Substitutions in a nanobody against an Aspergillus TUDOR domain protein

Target sequence: MTESQIPDSIVREGGTRPYVTPYLDKPKFHVGDQVYVVGPDGNLEGVFLVASVLAPDSCTLSDEYGNPAKGGTAIKVESLVAA

Starting nanobody (VHH) sequence: EVQLLESGGGEVQPGGSLRLSCAASGFTVSSNIMSWYRQAPGKQREWVSTIFPGGKTFYAESVKGRFTISRDNAKNTLYLQMSSLRAEDTAVYYCAKSELGRGPSGVYTKSDAYWGQGTLVTVKP

A model of the two together, with the target as the first chain:
Amino acid sequence: MTESQIPDSIVREGGTRPYVTPYLDKPKFHVGDQVYVVGPDGNLEGVFLVASVLAPDSCTLSDEYGNPAKGGTAIKVESLVAA
Amino acid sequence: EVQLLESGGGEVQPGGSLRLSCAASGFTVSSNIMSWYRQAPGKQREWVSTIFPGGKTFYAESVKGRFTISRDNAKNTLYLQMSSLRAEDTAVYYCAKSELGRGPSGVYTKSDAYWGQGTLVTVKP
């Protein structure tokens, strides 16, 4: 089907129509972004890839080969820094 | 040659404020991972705060909300603004330039390769 059947998401941010509030709160990271994890002792670990974005403040990570990192657990974005 | 020179330490009453400075030469502060550490007498060195080249900052839980790390790119200087100081904040404070190394597992880790000489902060009991 033509352009009316293809949502603007194919050509827009994340493939959904804009929202007033959630659209203005963009995610800090996107799938495929390279990140380090900063631990509570200031230790740095990486590089990891963002595997999925669960929420604007939460994601899962993988290693460079695509295997789950950190046991596939949800990681708070506040612990991440772009590599 | 990398050099780091801390200043701004001194005596302060509980609840007081100080700003520490770390003048850097031999590298660009804004392009590097920079940290503050502290060491109280008889204790192990403790991480305080880190700032990354992109500007994101991290803090030890014990100082979160009271300390702010920042930098001035024109002066090539790292800062630590300390407020609401407590007796347990008494220590020699060090700035550090961190480097990334690849560990035995192939994962990159931070190491603190260069340190200043430290500046003493004393919070009166």

The target is the hypervirulence associated protein TUDOR domain-containing protein of Aspergillus, possibly just one domain of it. All structures and binding outcomes here are computed predictions, not measurements. Residues are numbered sequentially along each chain, not by an antibody scheme.

The site consists mostly of strands, with adjoining loops and a short helix. In the nanobody's CDR2, Phe52 and Phe58 cover the target's hydrophobic Val38 and Val81, while Lys56 hydrogen-bonds to nearby target backbone. Framework Trp47 rests on target Pro40, Asp41 and Gly42. CDR3 lies against target Tyr36 and the stretch from Leu44 to Val47. Each mutant is made from the current lead, the best nanobody so far, and compared with it.

The first mutant is V107R in CDR3, where valine lies against target Glu45 and Gly46. Predicted binding is stronger, and this becomes the current lead. Arginine keeps those contacts, reaches target Phe48 and hydrogen-bonds to the backbone of Val47. Its length and polar tip probably explain the gain, and a positive charge may suit the acidic Glu45.

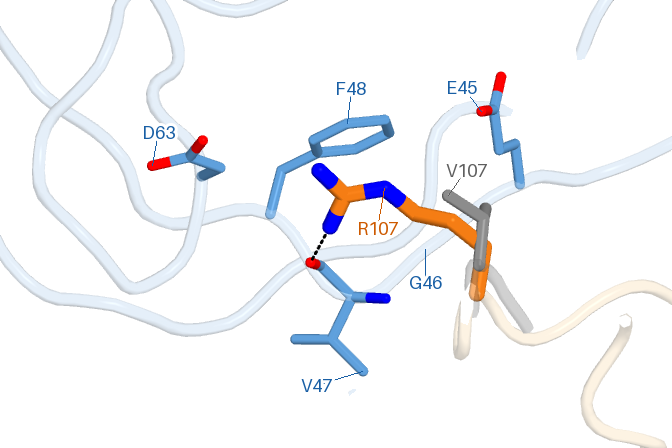
V107R near target Glu45, Gly46, Val47 and Phe48, with the old side chain gray, the new one orange and target residues blue. Throughout, dashed lines are the polar contacts of just the one model drawn; the description keeps to bonds found in a majority of the models.

Next, R107Q replaces that arginine, and K110D replaces a CDR3 lysine that hydrogen-bonds to the backbone of target Gly42. The pair gives much weaker predicted binding. No reliable pose emerges, so new contacts cannot be read. Removing positive charges and adding a negative one may be costly against this acidic stretch of the target.

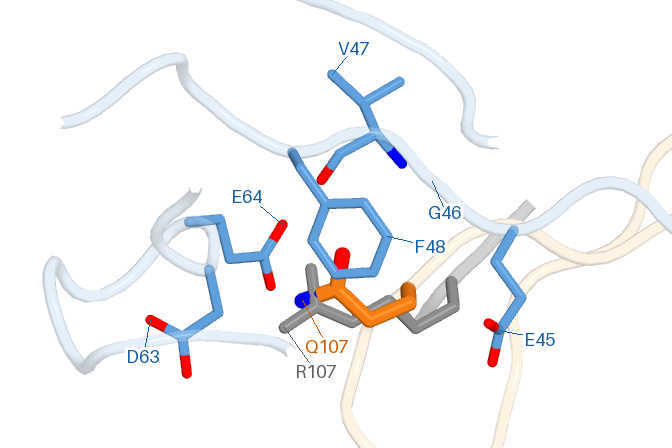
R107Q with target Glu45, Gly46, Val47 and Phe48.

Y108G, T109S and K110G change consecutive CDR3 residues. Tyr108 touches target Tyr36, Gly46 and Val47, and its backbone hydrogen-bonds to that of Gly46. Thr109 grazes target Leu44, and Lys110 bonds to target Gly42. Predicted binding is far weaker, and the nanobody cannot be placed with confidence. The glycines remove side chains and may leave the loop too flexible.

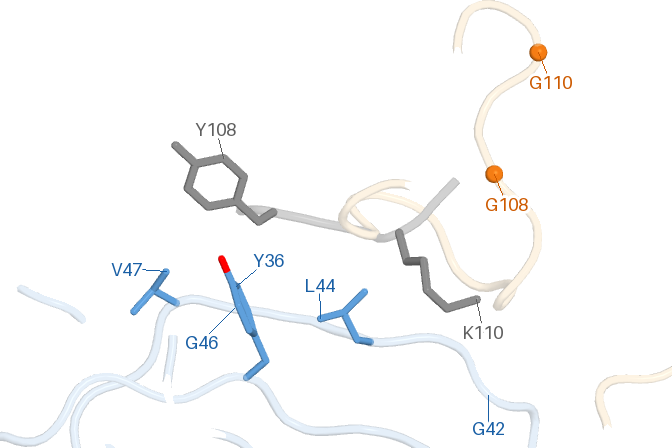
Y108G and K110G laid onto the lead's pose, near target Tyr36, Gly42, Leu44 and Gly46.

F58I alters the CDR2 ring that sits on target Val38, Ser79 and Val81, while T109K alters the threonine at the edge of target Leu44. This mutant is predicted to bind much more weakly. Its placement is uncertain. Branched isoleucine may cover the patch less well than a flat ring, though the lysine could also be responsible.

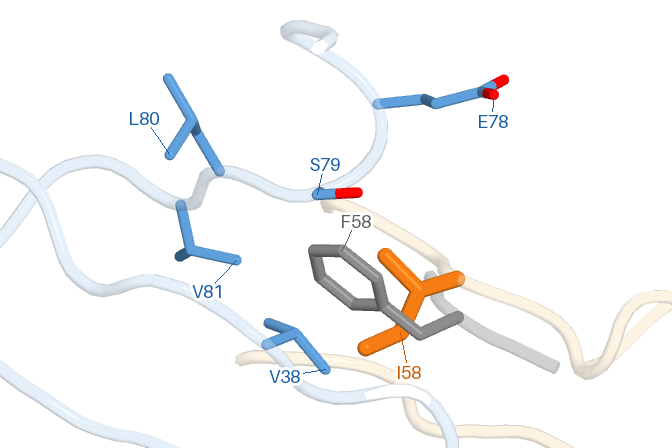
F58I beside target Val38, Ser79 and Val81.

F58L replaces the same ring, now alongside L100M at a CDR3 leucine touching target Tyr36 and Leu44. Modelled binding is far weaker, with no dependable complex to inspect. Both new residues are hydrophobic, which suggests that shape matters at one or both positions.

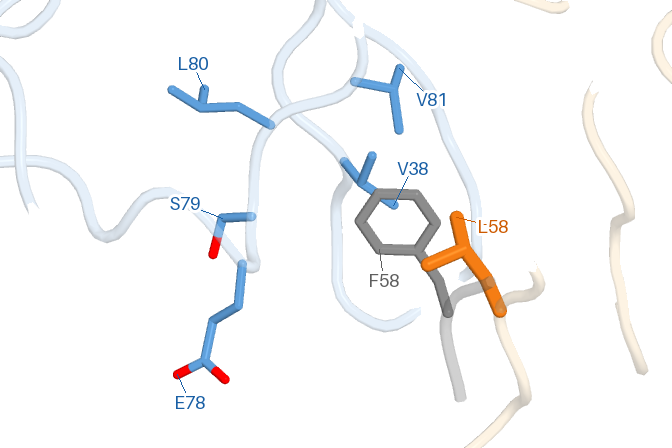
F58L beside target Val38, Ser79 and Val81.

R107G and K110V replace the side chains that hydrogen-bond to the target backbone at Val47 and Gly42, respectively. The result is much weaker predicted binding. No clear pose is available, but neither glycine nor valine can make a side-chain hydrogen bond, a plausible cause of the loss.

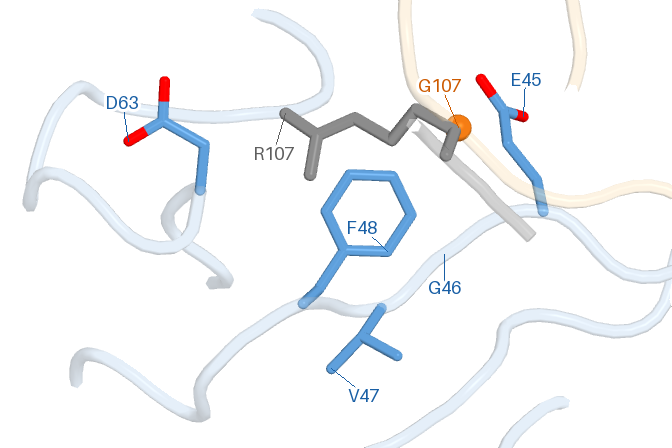
R107G with target Glu45, Gly46, Val47 and Phe48.

Another mutant combines F52W, K56W and K110I. Phe52 contacts target Val38, Leu44 and Val81. Lys56 lies along target Leu80 and Val81 and bonds to the backbone of Val77 and Leu80, while Lys110 bonds to target Gly42. Predicted binding weakens sharply, and the binding geometry is unresolved. The tryptophans may crowd the site, and both lysines' amino groups are gone, but these effects cannot be separated.

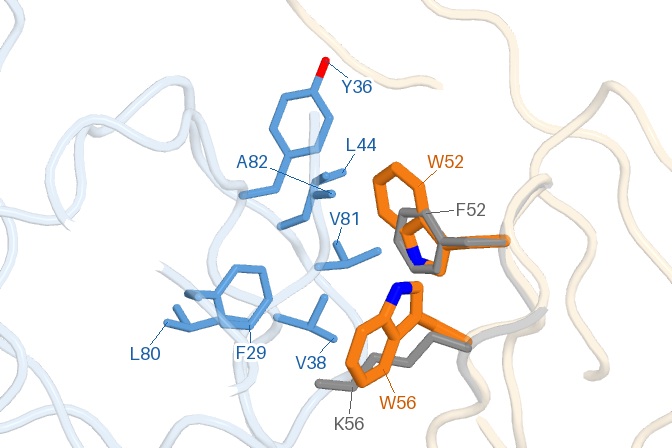
F52W and K56W laid onto the lead's pose, near target Val38, Leu44, Leu80 and Val81.

Y108D, T109S and K110N revisit the tyrosine on target Tyr36, the threonine near target Leu44 and the lysine bonded to target Gly42. Binding is predicted to be stronger, and all three substitutions join Arg107 in the current lead. Asp108 hydrogen-bonds to target Tyr36 and keeps the backbone pairing with Gly46. Ser109 only brushes target Leu44, while Asn110 contacts target Asn43 and Leu44 and bonds to the latter's backbone. The earlier glycine mutant also carried T109S, so its very different outcome points to positions 108 and 110.

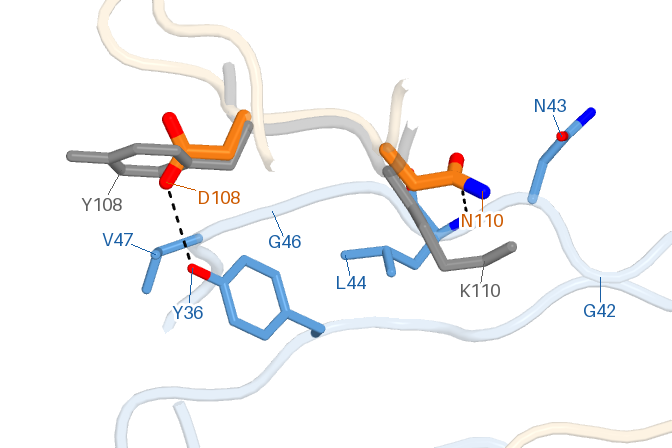
Y108D and K110N among target Tyr36, Gly42, Asn43, Leu44 and Gly46.

F52L and F58Y change both rings over target Val38 and Val81, and L100Y changes the leucine on target Leu44. Together they make predicted binding far weaker. Without a trustworthy pose the cause is open: leucine may cover too little, or either tyrosine may fit poorly on this hydrophobic surface.

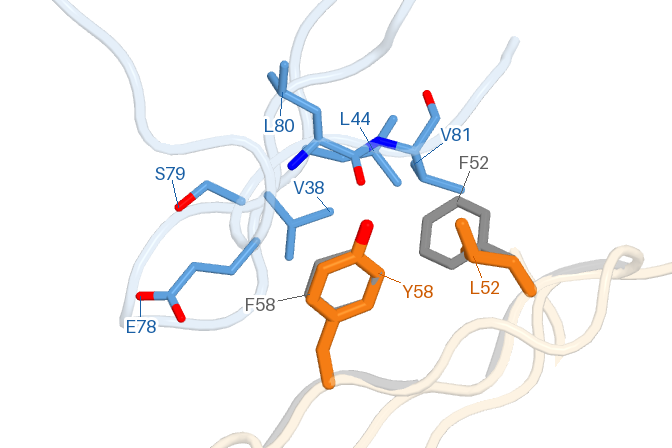
F58Y and F52L laid onto the lead's pose, near target Val38, Leu44, Ser79 and Val81.

G106S, D108G and N110G come next. Gly106 has no consistent target contact, Asp108 bonds to target Tyr36 and Gly46, and Asn110 engages target Asn43 and Leu44. Computed binding is much weaker. The pose shifts, and although Ser106 bonds to the backbone of target Gly46, neither new glycine holds a contact and Arg107 leaves target Phe48. The loop has probably lost the anchors that set its position.

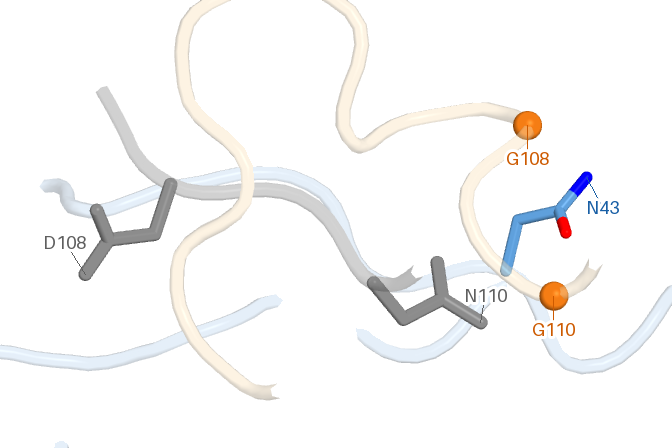
D108G and N110G near target Asn43, with the lead laid onto the mutant's pose.

D108N alone puts a neutral amide in place of the carboxylate bonded to target Tyr36. Predicted binding is weaker. Asn108 only skims target Leu44, Glu45 and Gly46, without the hydrogen bonds to Tyr36 and Gly46, and Asn110 loses its packing against target Asn43. Aspartate may accept the tyrosine's hydroxyl hydrogen better, holding the loop closer than the similarly sized asparagine can.

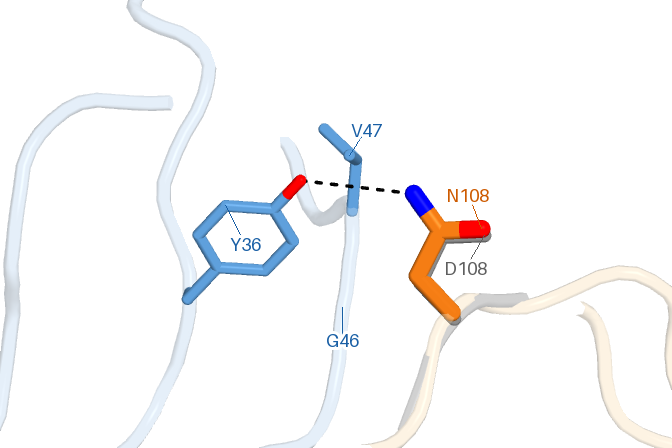
D108N with target Tyr36, Gly46 and Val47.

I33V, at a CDR1 residue lightly touching target Leu44, is combined with R107E and D108G. In the current lead, Arg107 rests on target Phe48 and Asp108 bonds to target Tyr36 and Gly46. The prediction is for far weaker binding, with no settled pose. Glutamate could be repelled by target Glu45, and glycine may again loosen the loop.

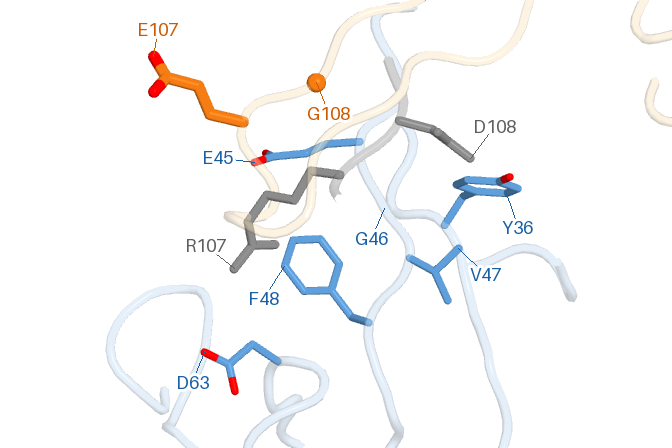
R107E and D108G laid onto the lead's pose, near target Tyr36, Glu45, Gly46 and Phe48.

S98I changes a CDR3 serine with no lasting target contact, while D108Y restores tyrosine in place of the aspartate bonded to target Tyr36. Predicted binding is stronger, so both substitutions enter the current lead. Ile98 makes no lasting contact either, Tyr108 retains only the backbone bond with target Gly46, and Asn110 loses its packing against target Leu44. These contacts do not explain the gain.

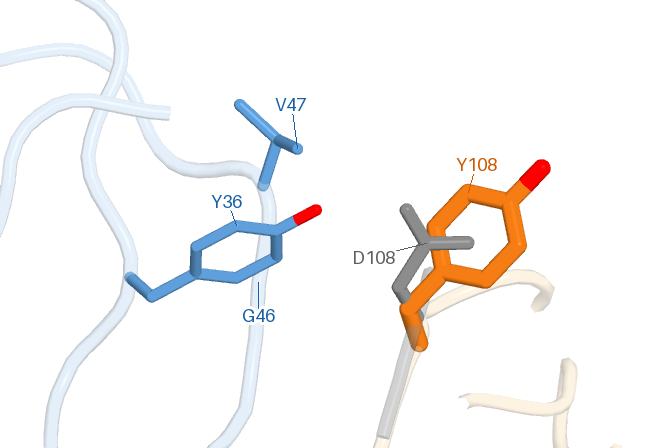
D108Y with target Tyr36, Gly46 and Val47.

F58L is now paired with Y108I, replacing the ring on target Val38, Ser79 and Val81 and the tyrosine whose backbone pairs with target Gly46. This mutant has weaker predicted binding. Ile108 keeps the pairing and adds contact with target Tyr36, and Arg107 gains contact with target Gly46. However, Leu58 reaches only target Val38, which Phe52 no longer touches. The losses in CDR2 seem to outweigh the gains in CDR3.

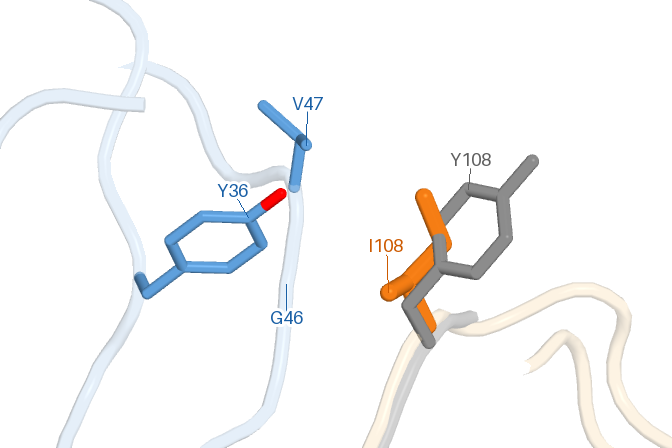
Y108I with target Tyr36, Gly46 and Val47.

Y108I is then combined with S109T, changing the tyrosine paired with target Gly46 and the serine that brushes target Leu44. Stronger predicted binding makes this the current lead. Ile108 again packs against target Tyr36 and pairs with Gly46, while Thr109 bonds to the backbone of target Leu44. Both side chains branch close to the backbone, which may favor an extended shape alongside the target strand. Neither is tested alone, but the result points to F58L as the preceding mutant's likely liability.

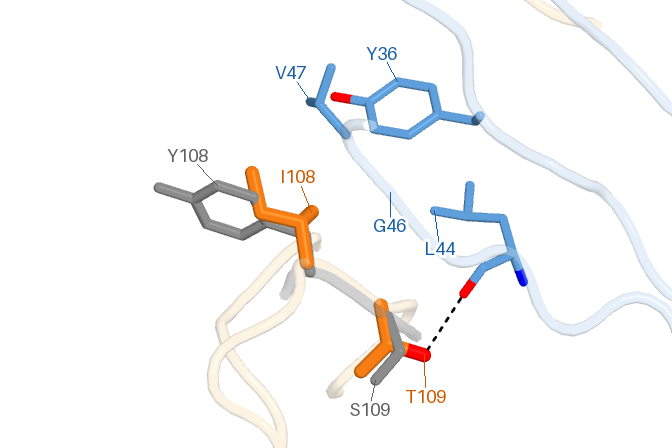
Y108I and S109T with target Tyr36, Leu44, Gly46 and Val47.

F58V shrinks the residue on target Val38, Ser79 and Val81. Its partner, N110Q, lengthens an amide that touches target Asn43 and bonds to the backbone of Gly42 and Leu44. Predicted binding is far weaker. Val58 reaches only target Val38, and Gln110 lies on target Leu44 without those hydrogen bonds. Lys56 loses its packing on target Leu80, and Leu100 leaves target Tyr36 and Leu44. Trp47 gains contact with target Val38 and nanobody Lys64 forms a salt bridge with target Glu78, but these apparently cannot offset a poorer fit in both loops.

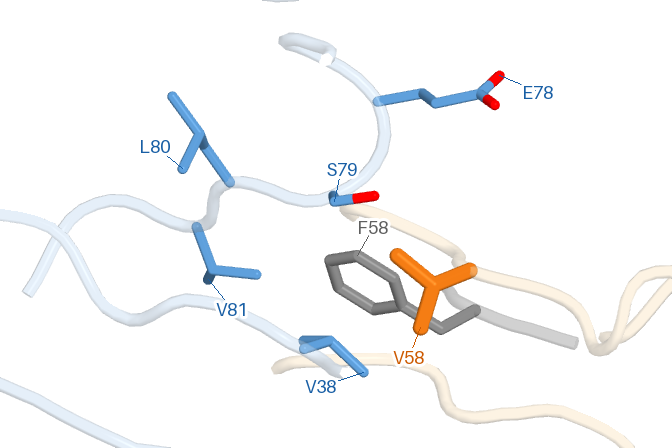
F58V beside target Val38, Glu78, Ser79 and Val81.

The best design overall is the lead produced by Y108I and S109T. It differs from the start by S98I, V107R, Y108I and K110N, with position 109 back at threonine. Its predicted binding is far stronger than the start's, and its interface is modelled with confidence.

Final nanobody sequence: EVQLLESGGGEVQPGGSLRLSCAASGFTVSSNIMSWYRQAPGKQREWVSTIFPGGKTFYAESVKGRFTISRDNAKNTLYLQMSSLRAEDTAVYYCAKIELGRGPSGRITNSDAYWGQGTLVTVKP

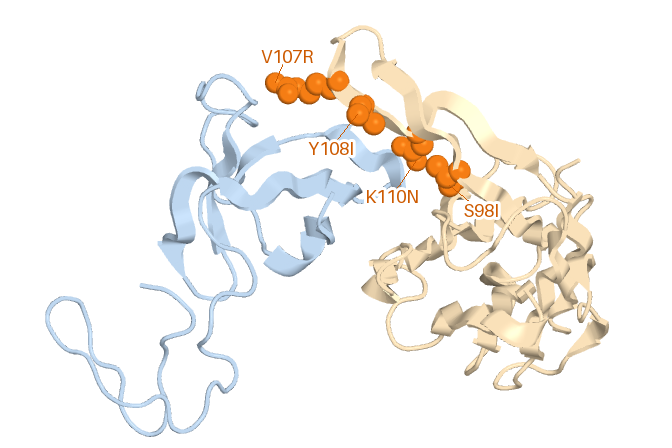
The final complex, with the target pale blue, the nanobody pale orange and the side chains that differ from the start as orange spheres.

Against this target, the predictions favor hydrophobic cover of Val38, Leu44 and Val81, together with hydrogen bonds to exposed backbone. On the nanobody, Phe52, Phe58 and Leu100 supply the cover, flanked by Trp47 and the backbone-binding Lys56. Every mutant that replaces Phe58 has weaker predicted binding, although each also carries another substitution.

In CDR3, the predictions favor a long, positive side chain at 107, where arginine ends up against target Phe48 and in a salt bridge with Glu45. Position 108 accepts tyrosine, aspartate or isoleucine, which all preserve backbone pairing with target Gly46. Threonine at 109 and the short amide of asparagine at 110 suit the target backbone from Gly42 to Leu44, while the role of nanobody Ile98 remains unexplained. The predictions disfavor asparagine at 108 and, on the less direct evidence of combined substitutions, smaller aliphatic residues at 58, glycine at 108 or 110, and acidic residues at 107 or 110.